A valine in a surface loop of the carrot (Daucus carota subsp. sativus) TF-B3 domain-containing protein meets the starting nanobody in two ways, offering its backbone for hydrogen bonding and its side chain for packing. Computation supplies every structure and binding outcome that follows, and none has been measured.

The target sequence is: MDLSGVVVEKFIKILTIADMESDEMKLPGKIISKYGNLIPNTFLLKFLNGYEVPVMHNEENGTISGLSTVYADLDLKVGEMLVFEFDGSMHFNVYVIGTDRLEIEYPCVVHQFQKTRPRNGISLPLKYHTRFLV

The starting nanobody is: QVQLVETGGGSVQAGDSLTLSCAASERIFRRLDMGWYRQVPGKEREPVAALSSRTGRTNYADSVEGRFTISRDNAKNTMYLRMSSLKPEDTAVYYCAAGAVIDFDGDVDYWGQGTQVTVSS

The two are predicted to dock like this:
């Protein structure tokens, strides 16, 4: 099996006001029907700048949750487009296209202090669960 | 539930300048592109100027480019339209708008109530 031939499924979401006031997003029915059993209950959204955030998959509802953190951390705007890529792994690659139809310049996410290991007992409130910033 | 408030309209002579203001809630100001539209009675609203909330890029209608300047004050959540070299044809009700406005081709999510600008010959 040549991994270079892995099929990457893509879908988009253009952000509305309602979307940005919600923590949840519905996955497209074709993604659920094809890959629902392969999507773990918790997985990562990965962005080009190295920002990663865990999200929860609700298989019963066909939704993911944890998106309010993404909207805040990347300072996302209404009308911007999220492009999701799924390659069958434990994460989705995500890209953000601005309202000018160009990929945004990703901000530096403020959570650099969260690089310490989770098992170290860091007691800071974790509004954002990021691993790294670029 | 007033989300956008225009001020600064009035009557002026051709060649004069006038600055319009649009105060917005922080939620709107941070999240949406904003712009100005105008309407002459009996005609459709038309775009005048827009400003990207992400990049600060501006866009202007051909009829006002070089004469009007859109700007913002992030500390006050306020957008401005400085109108100079005003002409009688600029007479209209001016509306503050927020939404997919940067390229003049998307939906407006919020409108202000409008402010009258009248330019006499």
């Amino acid at each position: 099996m040549d991994l270079s031939g892995v099929v990457v499924e893509k879908f988009i979401k253009i952000l509305t006001i309602a979307d940005m006031e919600s923590d949840e997003m519905k996955l497209p029915g074709k993604i659920i029907s094809k890959y629902g059993n392969l999507i773990p209950n918790t997985f990562l959204l990965k962005f080009l700048n190295g920002y990663e955030v865990p999200v929860m998959h609700n298989e019963e509802n066909g939704t993911i949750s944890g998106l309010s953190t993404v909207y805040a951390d990347l300072d996302l705007k209404v009308g911007e487009m999220l492009v999701f890529e799924f390659d069958g792994s434990m994460h989705f690659n995500v890209y953000v296209i601005g309202t000018d139809r160009l990929e945004i310049e990703y901000p530096c996410v403020v959570h650099q202090f969260q690089k310490t290991r989770p098992r170290n007992g860091i007691s800071l409130p974790l509004k954002y669960h990021t691993r790294f910033l670029v | 539930q007033v989300q956008l408030v225009e001020t600064g309209g009035g009557s002026v002579q051709a060649g004069d300048s006038l600055t319009l203001s649009c105060a917005a809630s922080e939620r709107i100001f941070r999240r949406l592109d904003m712009g100005w539209y105008r309407q002459v009675p009996g005609k459709e609203r038309e775009p005048v100027a827009a400003l990207s909330s992400r990049t600060g890029r501006t866009n202007y209608a051909d009829s006002v480019e070089g004469r009007f300047t859109i700007s913002r004050d992030n500390a006050k959540n306020t957008m401005y339209l400085r109108m100079s070299s005003l002409k009688p044809e600029d007479t209209a009700v001016y509306y503050c708008a927020a939404g997919a406005v940067i390229d003049f081709d998307g939906d407006v999510d919020y409108w202000g109530q409008g402010t009258q600008v009248t330019v006499s010959s």

Residues are numbered sequentially along each chain, without an antibody scheme. The valine is target Val78, and it pairs with the backbone of binder Arg31 in CDR1, the first binding loop. Around it lie the target's helical Ile17, Met20 and Glu21 and the charged Asp75, Lys77 and Glu80. Each trial alters the reference, meaning the best design so far, and is compared with it.

The first trial puts tyrosine in place of Arg31 and serine in place of Ile102, and is predicted to be severely damaging. In the reference, Arg31 rests on target Met20 and hydrogen-bonds to the backbone of Leu76 and Val78, while Ile102, in CDR3, lies against target Thr99. The variant cannot be placed reliably, so the cause stays open.

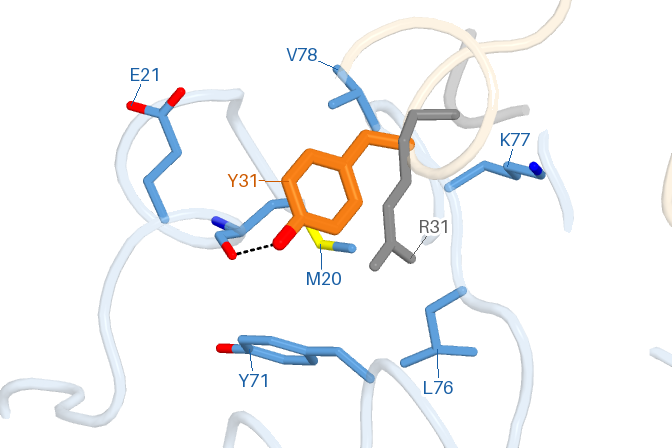
Tyrosine in place of Arg31 near target Met20, Leu76 and Val78, with the old side chain gray, the new one orange and the target blue. Only one of the repeated predictions is pictured each time, with dashes for its possible hydrogen bonds; the text follows the consensus of the predictions, so the two can differ.

Leucine in place of Arg31, with serine in place of Val101, ranks worse. Val101 has no steady hold on the target to lose, although it may support CDR3. Again no dependable pose emerges, and neither change can be blamed alone.

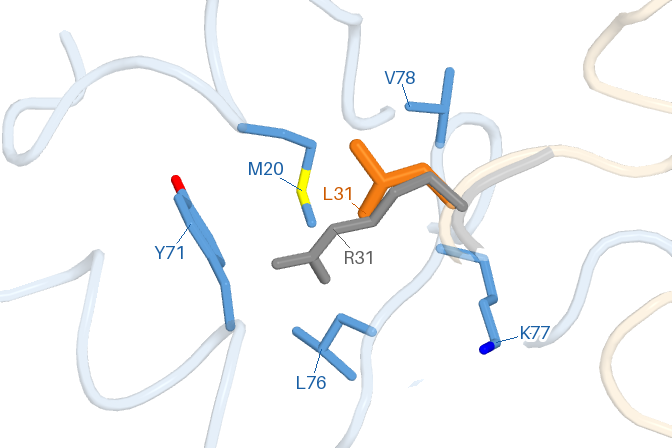
Leucine in place of Arg31, beside target Met20, Leu76 and Val78.

Valine in place of Leu32 and glutamine in place of Tyr110 are predicted to be tolerated, with about the same rank. The shorter side chain at 32 still reaches target Val78. Gln110 gives up the tyrosine's contact with target Ile17, but binder Val2 settles there, perhaps compensating. The starting design remains the reference.

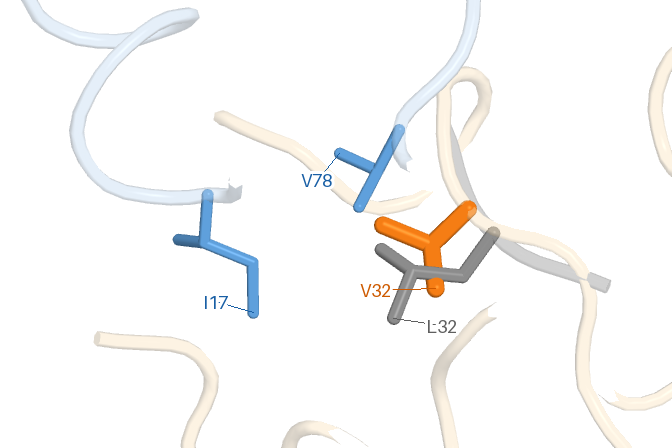
Valine in place of Leu32, with target Ile17 and Val78.

Phenylalanine in place of Leu32, together with serine in place of Asp105, is predicted to be advantageous. Where leucine touches only target Val78, the larger ring spans Val78 and Ile17, while binder Tyr110 leaves Ile17. Ser105 forfeits a salt bridge to target Arg101. Covering neighboring nonpolar side chains with one ring plausibly outweighs that loss, and both changes enter the reference.

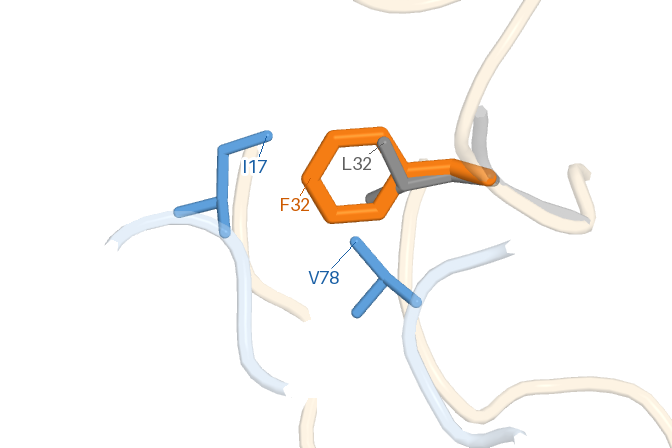
Phenylalanine in place of Leu32, with target Ile17 and Val78.

With leucine in place of Arg31 and methionine in place of Asp109, the nanobody is predicted to bind more tightly. Leucine loses the hydrogen bond to target Leu76, but keeps Met20 and the backbone pairing and adds side-chain packing on Val78. Met109 only grazes target Ile17. Elsewhere, binder Phe29 and Ser53 gain hydrogen bonds to target Lys77 and binder Thr55 meets Glu105, while Arg30's salt bridge to target Asp75 and the contacts of Asp33 and Ile102 with target Thr99 disappear. Since leucine fared worse alongside Ser101, any benefit from it seems to depend on context. This variant becomes the reference.

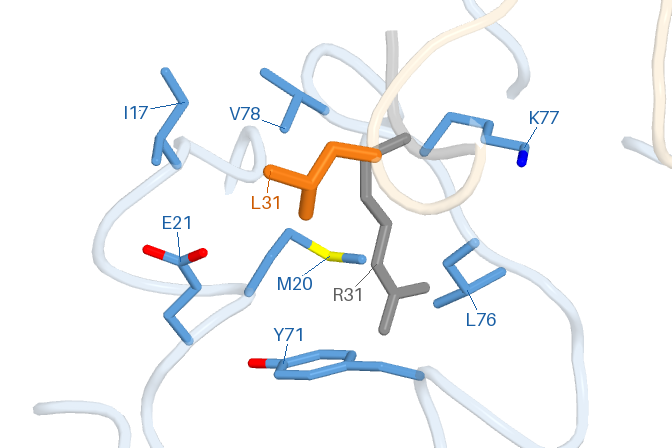
Leucine in place of Arg31, among target Ile17, Met20, Leu76 and Val78.

Arginine in place of Leu31, paired with proline in place of Ala100, ranks far worse. Arginine retains the backbone pairing but not the packing on target Val78, and proline loses alanine's contact with target Thr99. Binder Phe29 and Thr55 also let go. Poorer nonpolar packing or a proline-constrained CDR3 could be responsible.

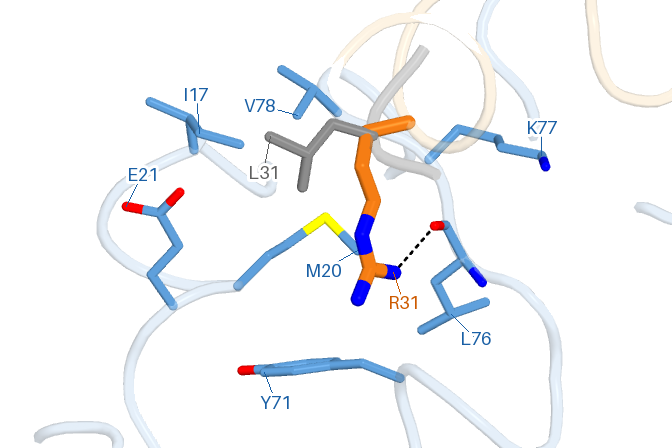
Arginine in place of Leu31, near target Met20, Glu21 and Val78.

Isoleucine in place of Leu31 and lysine in place of Tyr110 are predicted to be strongly damaging. Isoleucine keeps leucine's contacts with target Met20 and Val78, and lysine brushes Ile17 as tyrosine does. Binder Thr55 and Ala100 lose their contacts while Val101 and Ile102 gain some. These small exchanges do not explain so large a drop.

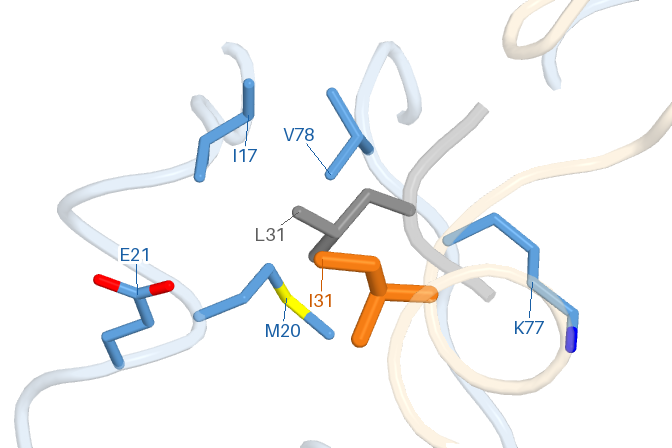
Isoleucine in place of Leu31, beside target Met20 and Val78.

A variant with lysine in place of Leu31 and glycine in place of Arg57 is predicted to bind much more weakly. Like the original arginine, lysine hydrogen-bonds to the backbone of target Leu76 without packing on Val78. Glycine removes a faint CDR2 contact with target Asp100 and Glu105, and binder Phe29 and Ser53 lose their bonds to Lys77. The bond to Leu76 appears to be poor compensation.

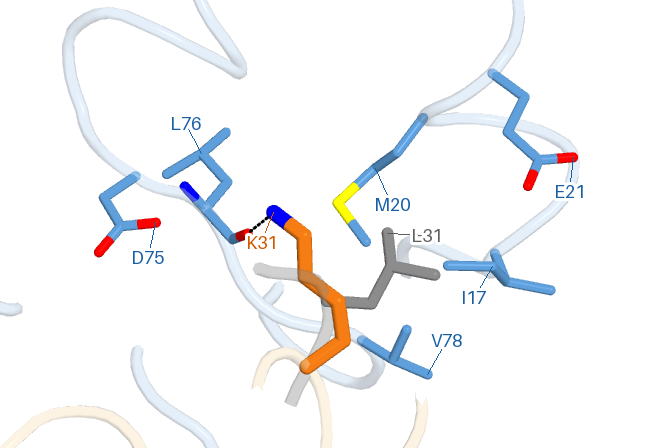
Lysine in place of Leu31, near target Met20, Leu76 and Val78.

The next trial, glutamine in place of Phe29 and tyrosine in place of Arg54, ranks far worse. Position 29 keeps its bond to target Lys77, which uses the binder's backbone. In CDR2, Arg54 forms a salt bridge with target Glu80 and hydrogen-bonds to the backbone of Leu74 and Asp75, whereas tyrosine merely lies against Leu74, Asp75 and Pro107. Losing a positive charge at this acidic patch is the likelier cause, though the Phe29 ring may matter too.

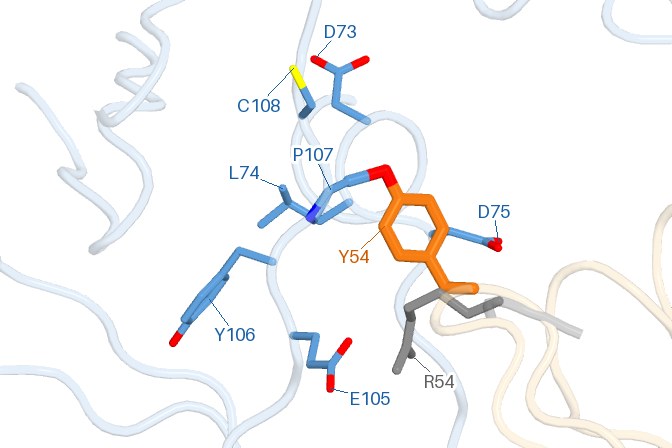
Tyrosine in place of Arg54, with target Leu74, Asp75 and Pro107.

Glutamine in place of Leu31, with glutamate in place of Asp103, is predicted to be highly damaging. One change sets an amide where leucine covers target Met20 and Val78. The other lengthens an acid that touches target Asp100 and forms a salt bridge with Arg101. The modelled pose is too uncertain to show which matters.

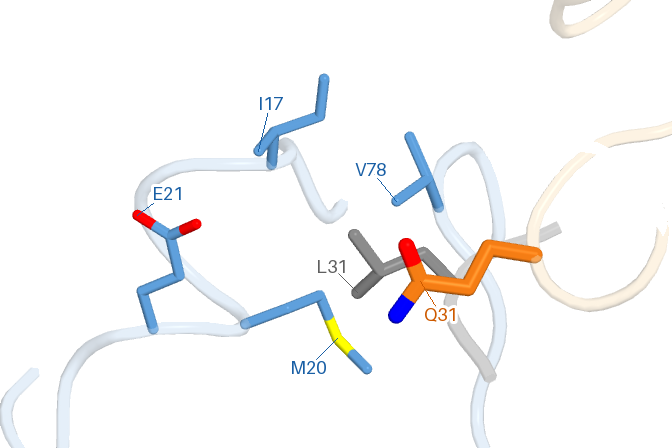
Glutamine in place of Leu31, near target Met20 and Val78.

For arginine in place of Leu31 and glycine in place of Ser53, the prediction is much weaker binding. The changes remove both the leucine that covers target Val78 and the hydroxyl available to target Lys77. No reliable pose is found, so the resulting contacts are unknown.

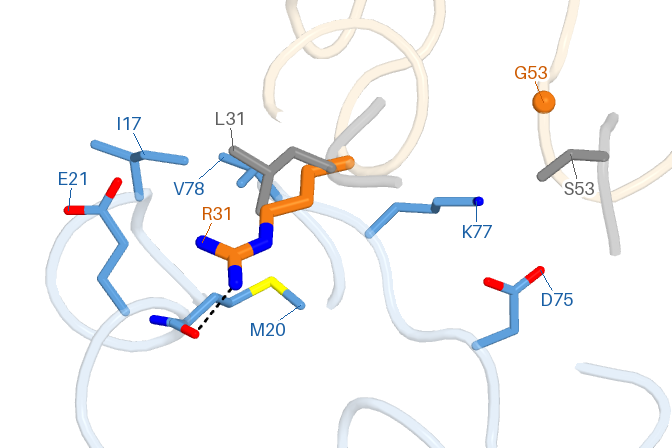
Arginine in place of Leu31 and glycine in place of Ser53, with target Met20, Asp75, Lys77 and Val78.

Tyrosine in place of Arg30, alongside threonine in place of Ile102, ranks better. By now Arg30 contributes only a backbone bond to target Lys77. Tyrosine preserves it, lies against target Met20 and hydrogen-bonds to that residue's backbone, a use for both ring and hydroxyl. Thr102 just skims target Thr99, where isoleucine no longer has a steady contact. Binder Asp33 now packs on Lys77, and Arg54 trades its bond to Leu74 for closer engagement of Asp75. The contacts point to tyrosine, though it is not tested alone, and both changes join the reference.

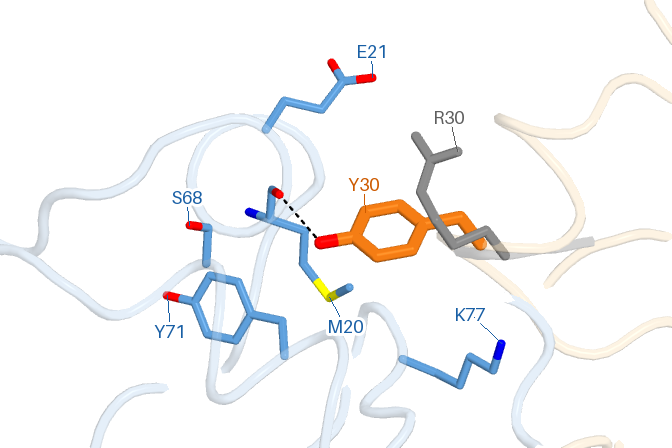
Tyrosine in place of Arg30, with target Met20, Glu21 and Lys77.

Tryptophan in place of Arg54 and leucine in place of Met109 are predicted to be very damaging. Met109 scarcely reaches target Ile17, whereas Arg54 bonds to Asp75 and Glu80 and packs on Ile104 and Pro107. A bulky neutral ring cannot supply the salt bridge, but without a trustworthy pose this explanation is tentative.

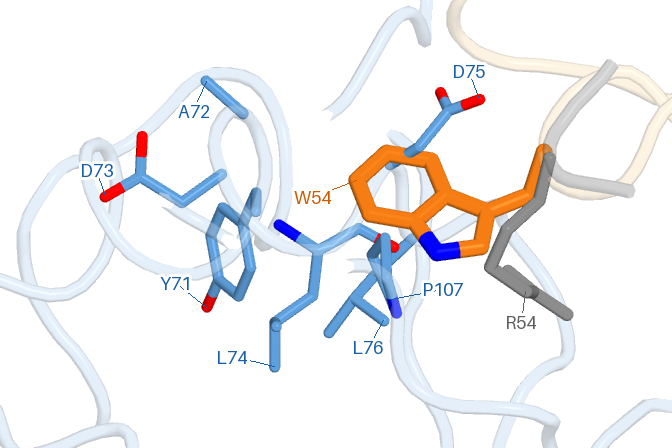
Tryptophan in place of Arg54, laid onto the reference pose near target Leu74, Asp75 and Pro107.

The nanobody is predicted to bind more weakly with asparagine in place of Asp33 and histidine in place of Arg54. Asparagine still rests on target Lys77, though without a complementary charge. Histidine retains packing on Asp75 and Ile104 and hydrogen-bonds to Glu80, but the salt bridge and the bonds to Asp75 vanish. Binder Ser53 releases Lys77, while Arg57 gains a salt bridge to target Asp100. This partial replacement of arginine's role may explain why the loss is milder than with tyrosine or tryptophan.

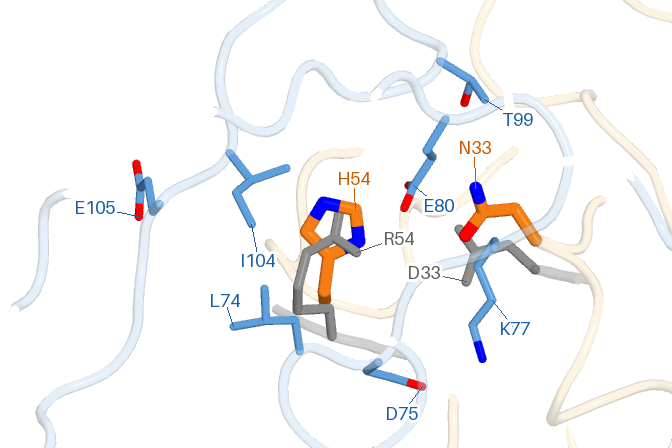
Histidine in place of Arg54 and asparagine in place of Asp33, with target Asp75, Lys77, Glu80 and Ile104.

Combining tyrosine in place of Leu31 with glycine in place of Ser53 ranks far worse. Tyrosine reproduces leucine's contacts with target Met20, Glu21 and Val78, but neighboring Tyr30 loses Met20 and Asp33 loses Lys77. Glycine cannot make serine's hydrogen bonds to target Asp75 and Lys77. Crowding in CDR1 and the missing hydroxyl are both plausible causes.

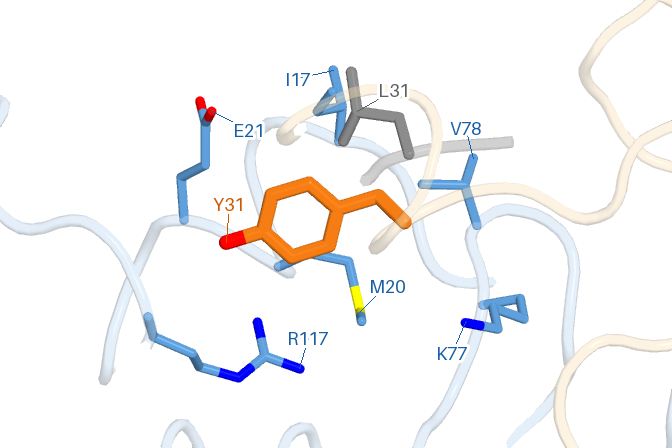
Tyrosine in place of Leu31, among target Met20, Glu21 and Val78.

Tyrosine in place of Asp103 and phenylalanine in place of Met109 are predicted to be tolerated, leaving the rank essentially level. Tyrosine touches target Asp100 as aspartate does, and phenylalanine turns a glancing contact into packing on target Ile17 and Val78. The extra coverage brings no net gain, possibly because Phe32 already serves that patch, and the reference stands.

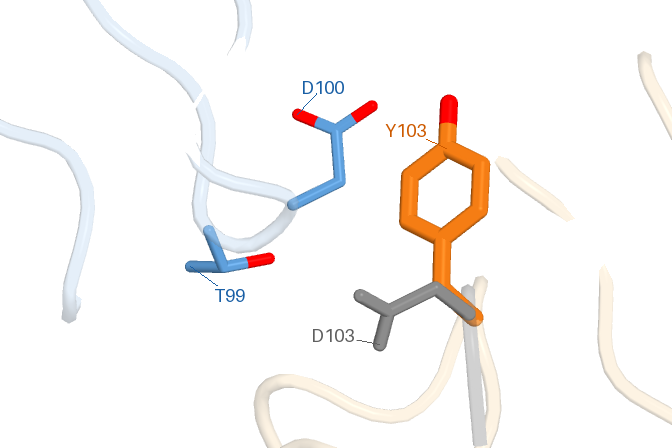
Tyrosine in place of Asp103, beside target Thr99 and Asp100.

Tyrosine in place of Phe29, with serine in place of Phe32, is predicted to bind far more weakly. Position 29 loses its backbone bond to target Lys77, and serine touches Val78 but falls short of Ile17. The nanobody shifts, taking Tyr30 off target Met20 and Leu31's side chain off Val78, which suggests that the CDR1 contacts depend on one another.

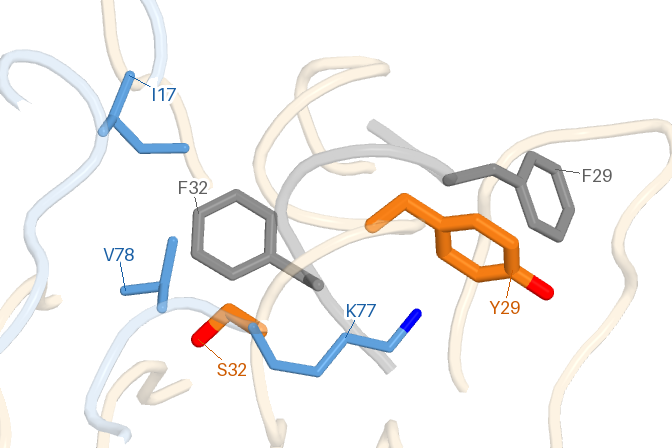
Serine in place of Phe32 and tyrosine in place of Phe29, with target Ile17, Lys77 and Val78.

Tyrosine in place of Phe29, this time with valine in place of Phe32, also ranks far worse. Again position 29 releases target Lys77, position 32 keeps only Val78, and the pose moves. Tyr30 loses its hydrogen bond to target Met20 and Leu31 its packing there, despite new CDR3 bonds to target Arg101. A nonpolar side chain at 32 is not enough here, but because both variants carry Tyr29, the missing ring cannot take all the blame.

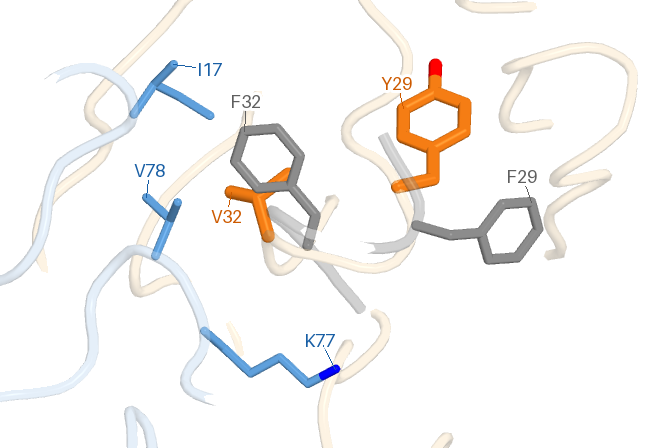
Valine in place of Phe32 and tyrosine in place of Phe29, with target Ile17, Lys77 and Val78.

The best design is therefore the reference carrying Tyr30, Leu31, Phe32, Thr102, Ser105 and Met109. It ranks far better than the start, and its interface is predicted with confidence.

Its sequence is: QVQLVETGGGSVQAGDSLTLSCAASERIFYLFDMGWYRQVPGKEREPVAALSSRTGRTNYADSVEGRFTISRDNAKNTMYLRMSSLKPEDTAVYYCAAGAVTDFSGDVMYWGQGTQVTVSS

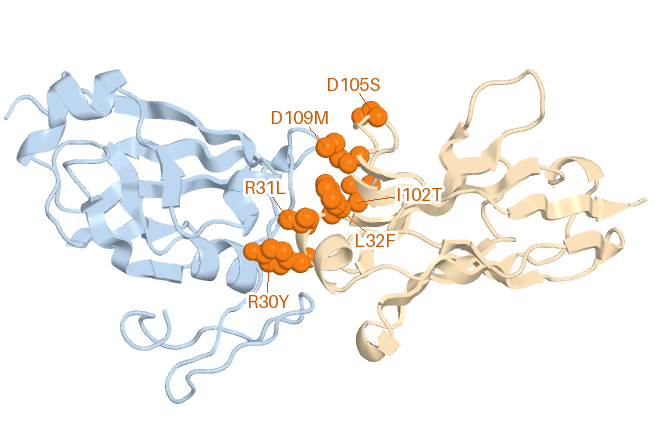
The final complex, with the target pale blue, the binder pale orange and the side chains that differ from the start as orange spheres.

For this target, the predictions favor a CDR1 that pairs its backbone with the loop at Lys77 and Val78 while covering the adjacent nonpolar surface. That means tyrosine at 30 for target Met20, leucine at 31 for Met20 and Val78, and phenylalanine at 32 to span Ile17 and Val78, with Phe29 retained. In CDR2 they favor polar chemistry: serine at 53 for target Asp75 and Lys77, and arginine at 54 for the backbone of Asp75 and the charge of Glu80. Binder Arg27 and Arg57 add salt bridges to target Glu21 and Glu105, while CDR3 touches lightly and accepts several changes. Although every change is tested with a partner, the predictions argue against replacing Leu31, placing rings at 54 or glycine at 53, and combining tyrosine at 29 with a small side chain at 32.